# Side-chain swaps in a minibinder for a Triticeae RNase H-like protein

A tryptophan sits on a strand near the C-terminus of the target, flanked by a threonine and a leucine. This strand forms part of the site on an RNase H type-1 domain-containing protein from Triticeae, addressed here by an 89-residue minibinder. All structures and outcomes below are computed predictions, untested by experiment.

Target sequence, possibly one domain of the protein: GSAAAVCRDDAGNYLGSSSLVIEGQTDPATLEAIACREALALAEDLLLHDFIISSDCKQVVEDINRGNQGRYGSVITEIRLRLLNFDCNFIFEGRATNGEAHSLAKHSLSLGLGRHTWLLSSHDPNCIPLHMDY

Starting binder: MATIRLRKIDDEIFGKISAEVIQKYQGEGAKSYLLSDGSIKLIKKDGDRTVIAIISKEQLKKKSKKKRSKLSRILVRNGFLKESYLEEQ

Backbone model:
């Protein structure tokens, strides 16, 4: 399965995105918790401190805010530890708000296993490379 | 899925973030490319993680409308831009 996060400011400027592709079957709620963890990792890569993470999984948002662990409890624990380093609020919003992240998660299945992070530009870059010194 | 949202960042703040990101990920194991659309792509692989940082041509133009930025100087130092770019913009 896959999980993804996208970062934009409130004027719509893209700052980065990240996806994690893992082997095997992972239940949907666990993937949603992993997506929140990916959002925190992305914020760290972008050197952000003050932001909001919106998730389209209400259960995950509630479990993060209350400290409930459930079947994905190790993910919730990791998120809460990382949150100590940020001024961050988790909120629930409908799936339409996260359309780009869903598209990225789907596209990332074709990119192979592992974590894929894009910083500063869109998650759909022009990939015709020209080598430079260094 | 998740979305990170924050207050609008202006060009100065974007430039500072960009410069620090490039400095963090430039180094051993990183590769850099000048793309055909004028964007600069930096790729670093670290185990099972791939990090791609891209500075678009449009973002480079915004820097050239003002005094030289930390990002532009880093890009010249690393061979992505010619020094004349800094003098004429």
């Amino acid at each position: 399965g896959s999980a993804a996060a996208v970062c934009r400011d409130d004027a719509g400027n893209y700052l980065g995105s990240s996806s994690l592709v893992i082997e095997g079957q992972t239940d949907p709620a666990t993937l949603e918790a992993i997506a929140c963890r990916e959002a925190l990792a992305l914020a760290e890569d972008l050197l952000l401190h003050d932001f909001i993470i919106s998730s389209d999984c209400k259960q995950v948002v509630e479990d993060i805010n209350r400290g409930n662990q459930g079947r994905y409890g190790s993910v919730i624990t990791e998120i809460r530890l990382r949150l100590l380093n940020f001024d961050c609020n988790f909120i629930f919003e409908g799936r339409a708000t996260n359309g780009e992240a869903h598209s990225l998660a789907k596209h990332s299945l074709s990119l192979g296993l592992g974590r894929h992070t894009w910083l500063l530009s869109s998650h759909d870059p022009n990939c015709i490379p020209l080598h430079m010194d260094y | 899925m998740a979305t990170i949202r924050l207050r609008k960042i202006d060009d100065e703040i974007f430039g500072k973030i960009s410069a620090e990101v490039i400095q963090k990920y430039q180094g051993e194991g990183a590769k850099s490319y000048l793309l055909s659309d004028g964007s600069i792509k930096l790729i670093k692989k670290d185990g099972d993680r791939t990090v791609i940082a891209i500075i678009s041509k449009e973002q480079l133009k915004k820097k050239s409308k003002k005094k030289r930025s930390k990002l532009s100087r880093i890009l010249v130092r690393n061979g992505f831009l010619k020094e004349s770019y800094l003098e004429e913009q």

The starting binder pairs with the target in two places. Its first strand hydrogen bonds to the target's backbone at A4, V6, R8 and D10 on one side, and at I52 and S54 on the other. Its fourth strand runs alongside target R115 to S121, the stretch bearing the tryptophan, W118. Each round applies one or more swaps to the baseline, the best design so far. Swaps always name binder residues.

## Round 1: F14S/A53I

Binder F14, in a loop, rests against target L15 and L120, while A53, on the fourth strand, only grazes target L119 and L120. The F14S/A53I mutant should bind less avidly than the baseline.

The new isoleucine fits against both leucines, but the serine makes no lasting contact. Losing the aromatic ring may cost more than the isoleucine returns, although the two swaps cannot be separated.

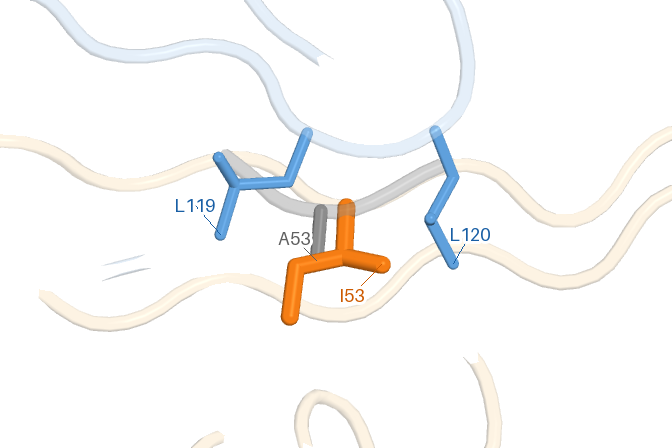
A53I beside target L119 and L120, with the old side chain in gray, the new one in orange and the target's residues in blue. Each close-up shows one of several predicted models, with close polar atoms joined by dashes; the text goes by what most predictions agree on, which may be fewer bonds.

## Round 2: S32A/A53S

Binder S32, on the second strand, has no regular contact with the target, and A53 lies at the edge of target L119 and L120. Predicted binding deteriorates sharply with this pair.

The variant has no reliable placement on the target. A hydroxyl may be unwelcome beside the leucines, but S32A could also contribute.

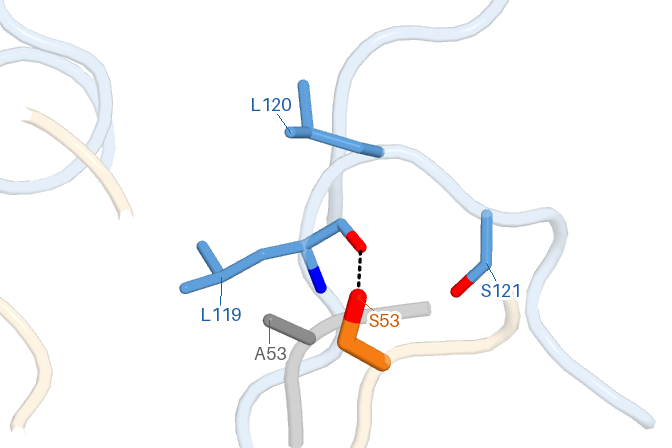
A53S with target L119, L120 and S121.

## Round 3: Y33Q

Binder Y33, also on the second strand, does not consistently touch the target. The Y33Q swap is predicted to leave affinity about where it was.

The glutamine is equally uninvolved. Elsewhere, binder R7 gains contacts with target F51 and I52, while binder L6, K8 and I9 lose some with target D9 to A11. Such shifts can evidently occur at little predicted cost. The baseline keeps Y33.

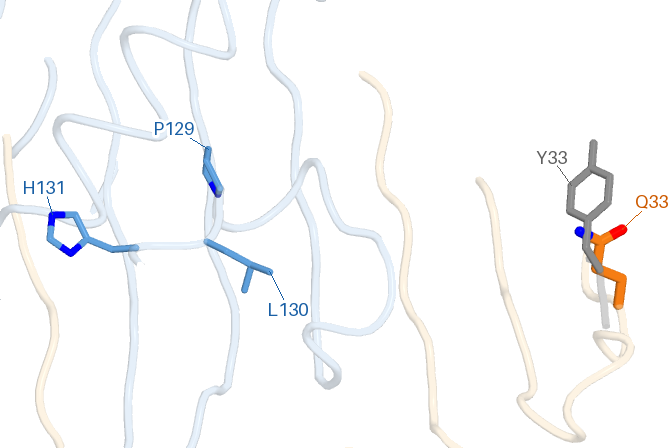
Y33Q with target P129, L130 and H131.

## Round 4: R49Y/G79E

On the fourth strand, binder R49 forms a salt bridge with target D45 and lies against target R115. Binder G79 is a loop residue with no settled partner. The computed verdict on R49Y/G79E is reduced binding.

The tyrosine keeps the R115 contact but has no positive charge to offer D45, and the glutamate finds no partner. The lost salt bridge is a plausible cause, though G79E may share the blame.

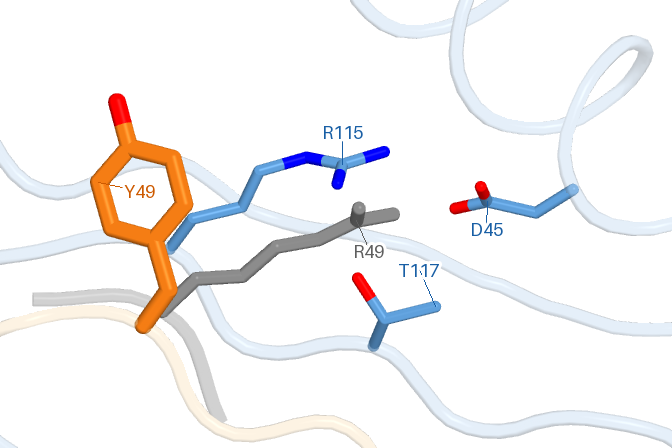
R49Y with target D45, R115 and T117.

## Round 5: K16H

Binder K16 sits in the long loop after the first strand and makes no sustained contact with the target. With K16H applied, modelled binding is enhanced, and this variant becomes the baseline.

The histidine does not engage the target either, and binder S18 loses its contact with target L120. The contacts do not explain the gain, which may arise from the loop's own shape or charge.

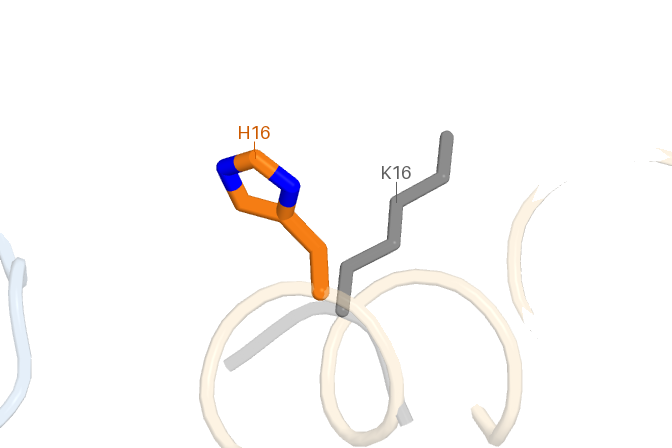
K16H, with no target residue near enough to draw.

## Round 6: I9V/D48A/T50S

Binder I9 touches target L15 and hydrogen bonds through its backbone to target D9. Binder D48 lies against target G114, and D48 and T50 pair with the target backbone at R115 and T117. The triple mutant should bind far less avidly than the baseline.

No dependable arrangement of the complex emerges. Each swap shortens a side chain, and serine favors a strand less than threonine does, so both pairing regions may be loosened at once. No single swap can be held responsible.

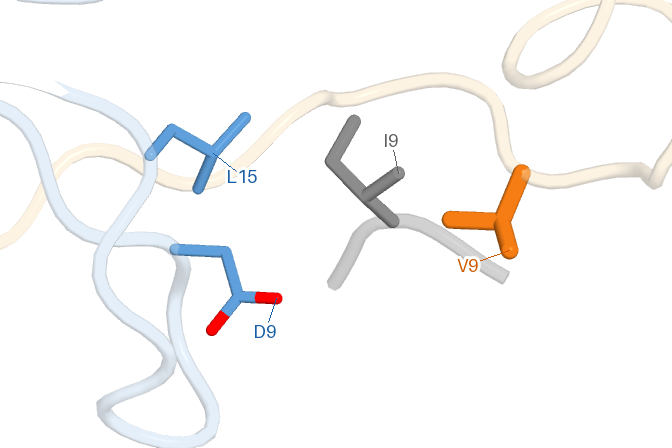
I9V, laid onto the baseline's pose, with target D9 and L15.

## Round 7: I40L/R77K

Binder I40 lies on the third strand and R77 on the third helix, and neither holds a contact with the target in this baseline. Binding is expected to deteriorate with I40L/R77K.

The replacements also stay clear of the target, while binder S18 regains target L120. The interface offers no explanation for the loss from these conservative swaps.

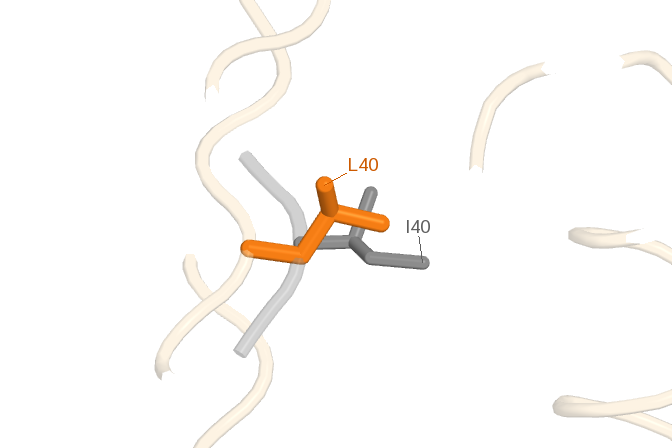
I40L, with no target residue within drawing range.

## Round 8: L6W/I43K/T50V

Binder L6, on the first strand, lies against target D9 and L48 and pairs with the backbone of target D10. Binder I43 has no regular target partner, and T50 pairs with target R115 and T117. Together the swaps compromise predicted affinity.

The tryptophan reaches target L48 and F51 and hydrogen bonds to the backbone of target D50. The valine preserves the pairing at position 50, but binder D48 loses its backbone bond to target R115. That fraying, or the new lysine's effect on the binder's fold, may outweigh the added contacts.

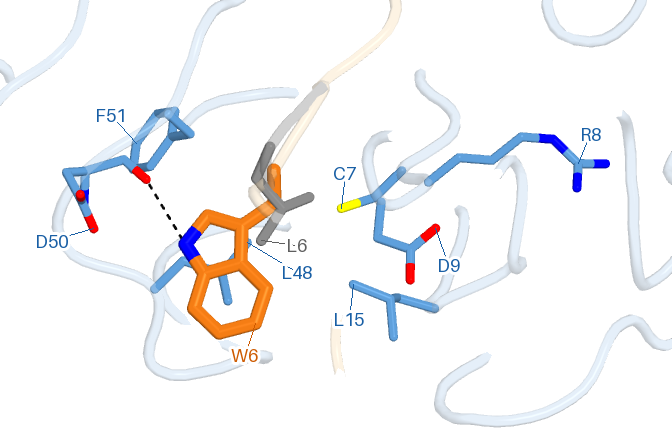
L6W with target residues including D9, L15, L48, D50 and F51.

## Round 9: R77K

The helix swap now appears alone, on a baseline where R77 has no stable target contact. The verdict on R77K is reduced binding in the prediction.

The lysine makes no such contact either, so the cause is not visible at the interface. Since the charge is retained, arginine's reach or hydrogen bonding may matter. This swap could account for the loss in round 7 without I40L.

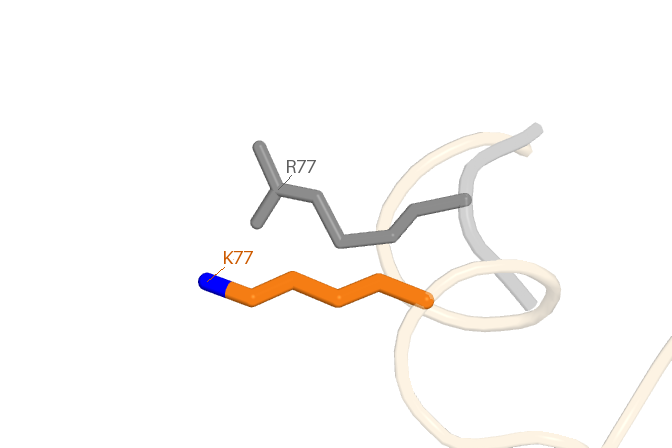
R77K, with no target residue close enough to show.

## Round 10: K8M/D48H

Binder K8, just beyond the first strand, rests on target D9 and A11. Binder D48 touches target G114 and pairs with R115. With K8M/D48H applied, binding is presumably reduced in the modelled complex.

The methionine only brushes target D10, and the histidine keeps the backbone bond but leaves G114. Binder I9 also loses target D9 and L15. Removing a positive charge beside two target aspartates may be costly, though neither swap is tested alone.

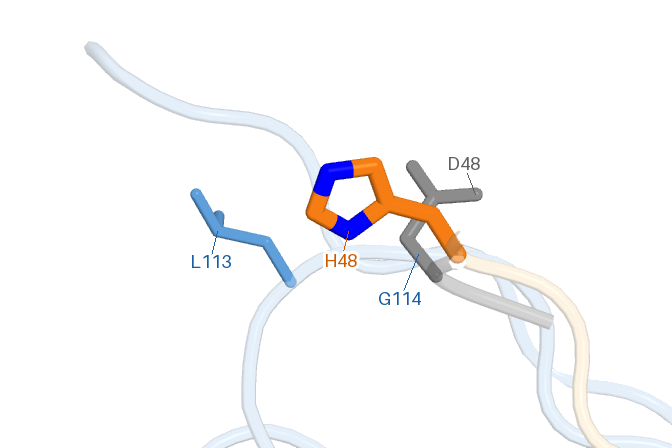
D48H with target L113 and G114.

## Round 11: A2I/A53R

Binder A2 pairs with target A4 and V6, its methyl group against A35 of a target helix. Binder A53 touches target L119. The A2I/A53R mutant should bind much less avidly than the baseline.

The binder cannot be placed with any certainty. Isoleucine may crowd the helix, and arginine brings bulk and charge to a leucine surface. Either could be enough.

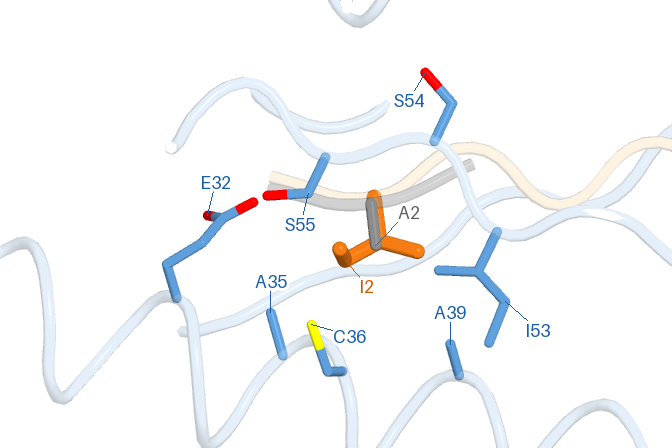
A2I with target residues including E32, A35, C36, A39 and I53.

## Round 12: L6E/I17W

Binder L6 contacts target D9, D10 and L48, while I17, in the long loop, skims target L46 to L48 and L120. Predicted binding improves with L6E/I17W, and both swaps enter the baseline.

The glutamate still lies against target D9 and L48, and its backbone now pairs with target R8 as well as D10. Binder R7 gains a backbone bond to target D50, and binder I4 trades target A43 for I53. The tryptophan has no persistent contact. A better-seated first strand may explain the gain, but the credit belongs to the pair.

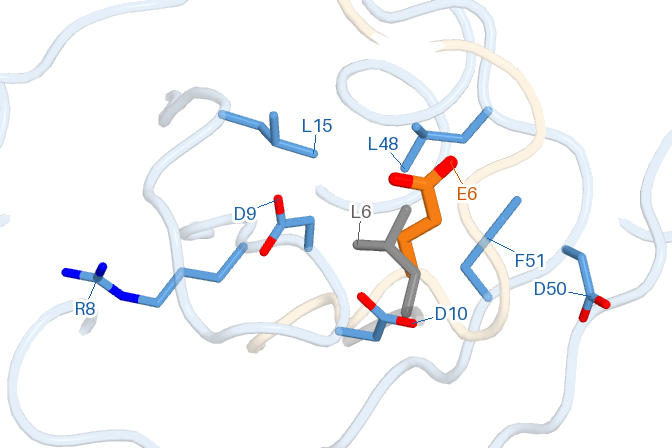
L6E with target residues including R8, D9, D10, L48 and D50.

## Round 13: A53D

Binder A53 again makes only glancing contact with target L119 and L120. The A53D swap severely compromises predicted affinity.

No trustworthy binding geometry is found, and here one swap is responsible. Aspartate is a poor strand former, and its charge would sit near leucines and target D45. Variants with serine or arginine here also lose their placement, whereas the isoleucine variant retains it, suggesting that this position needs to be nonpolar.

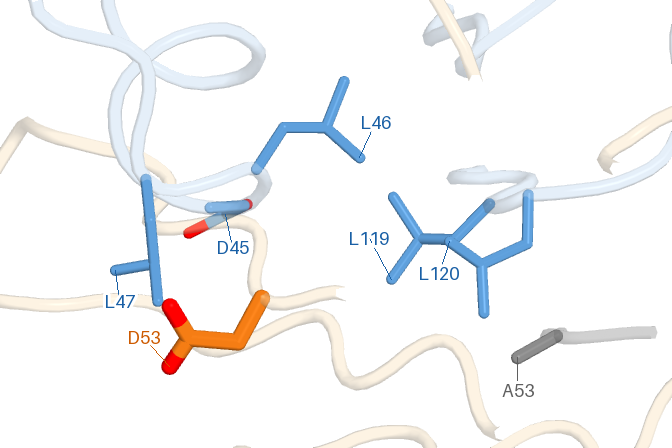
A53D, laid onto the baseline's pose, with target D45, L46, L47, L119 and L120.

## Round 14: I9P/G15S/W17I

All three positions lie in the long loop. Binder I9 touches target D9 and D10, while G15 and W17 have no firm contacts. The computed verdict on I9P/G15S/W17I is improved binding, and all three swaps are carried forward.

The proline rests on target D10, and the other two residues remain unengaged. Binder R5 gains target R8 and a hydrogen bond to the backbone of target D9, and binder K8 reaches target D50. Adding proline and removing glycine may stiffen the loop usefully. The original isoleucine is back at position 17, so the tryptophan appears dispensable.

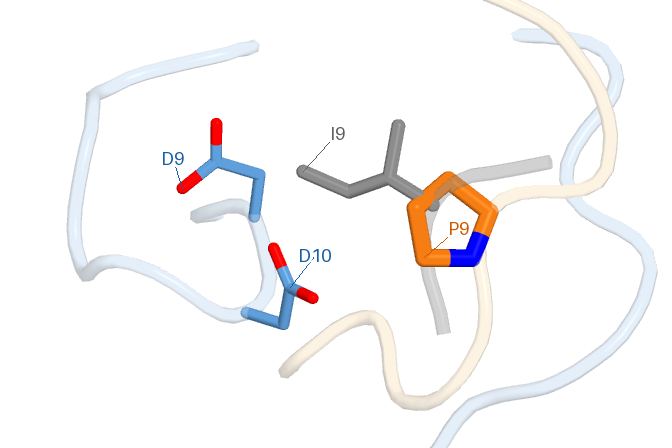
I9P with target D9 and D10.

## Round 15: E6L/R77K

Binder E6 pairs with target R8 and D10 and touches D9 and L48. In this baseline, binder R77 forms salt bridges with target E44 and D45. With E6L/R77K applied, predicted binding is greatly reduced.

The lysine loses those salt bridges. The leucine gains target L15 but gives up the backbone bond to D10, and binder R5 loses target R8 and D9. Both swaps may contribute, consistent with the earlier results for R77K and L6E/I17W.

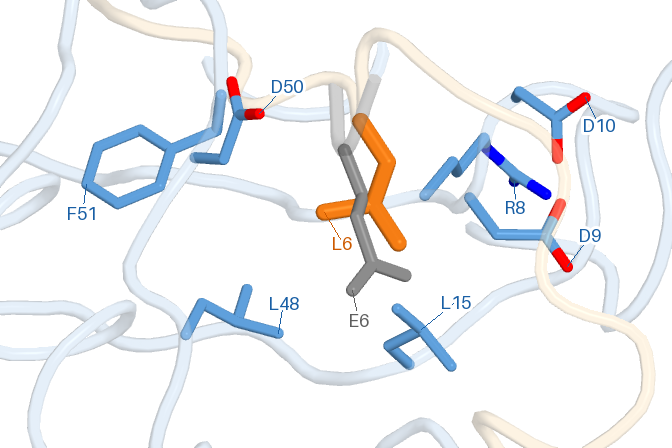
E6L with target residues including R8, D9, D10, L15 and L48.

## Round 16: I54H

Binder I54, on the fourth strand, pairs with target L119 and S121, and its side chain meets S121, H123 and D124. The I54H mutant should bind about as well as the baseline.

The histidine keeps the pairing and loses only D124, suggesting that the backbone matters more here than the side chain. The baseline retains I54.

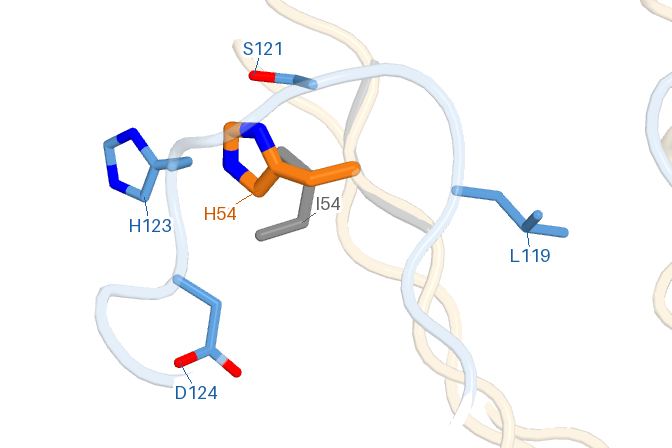
I54H with target L119, S121, H123 and D124.

## The resulting design

The best design is that of round 14, carrying L6E/I9P/G15S/K16H relative to the start. It is predicted to bind far better than the starting binder, with a confidently modelled interface.

Final binder: MATIRERKPDDEIFSHISAEVIQKYQGEGAKSYLLSDGSIKLIKKDGDRTVIAIISKEQLKKKSKKKRSKLSRILVRNGFLKESYLEEQ

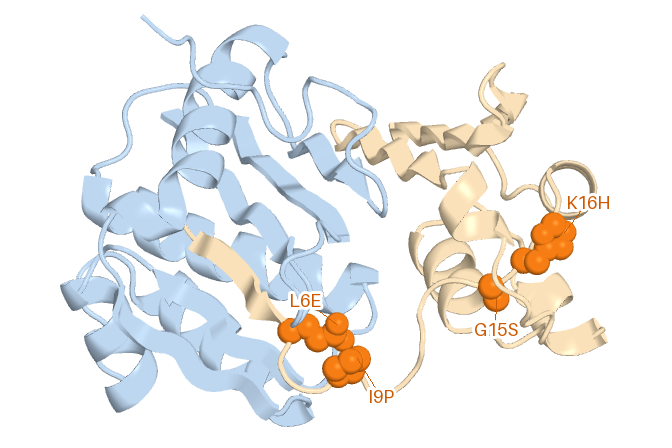
The whole final complex, with the target in pale blue, the binder in pale orange and the side chains that differ from the start as orange spheres.

## What the target wants

The predictions favor a binder that pairs backbones in two places, through positions 2 to 7 and positions 48 to 54. In the first, binder M1 lies against target A101, H102 and A105, a small A2 faces target A35, and a hydrophobic I4 sits among target A39, L42, F51 and I53. In the second, binder I52 covers target W118. Position 53 is best left as alanine, while position 54 accepts isoleucine or histidine.

Around these strands, the favored designs keep arginines at binder positions 49 and 77 for target D45 and E44, lysine at 8 near the target's aspartates, and phenylalanine at 14 against target L120. They also carry glutamate at 6 and a loop containing P9, S15 and H16, although only the histidine's benefit is isolated.

The clearest things to avoid are aspartate at binder position 53 and lysine in place of R77. Other polar residues at 53, bulk at 2, and changes to D48 and T50 also look unfavorable in the predictions, though that evidence comes only from combined swaps.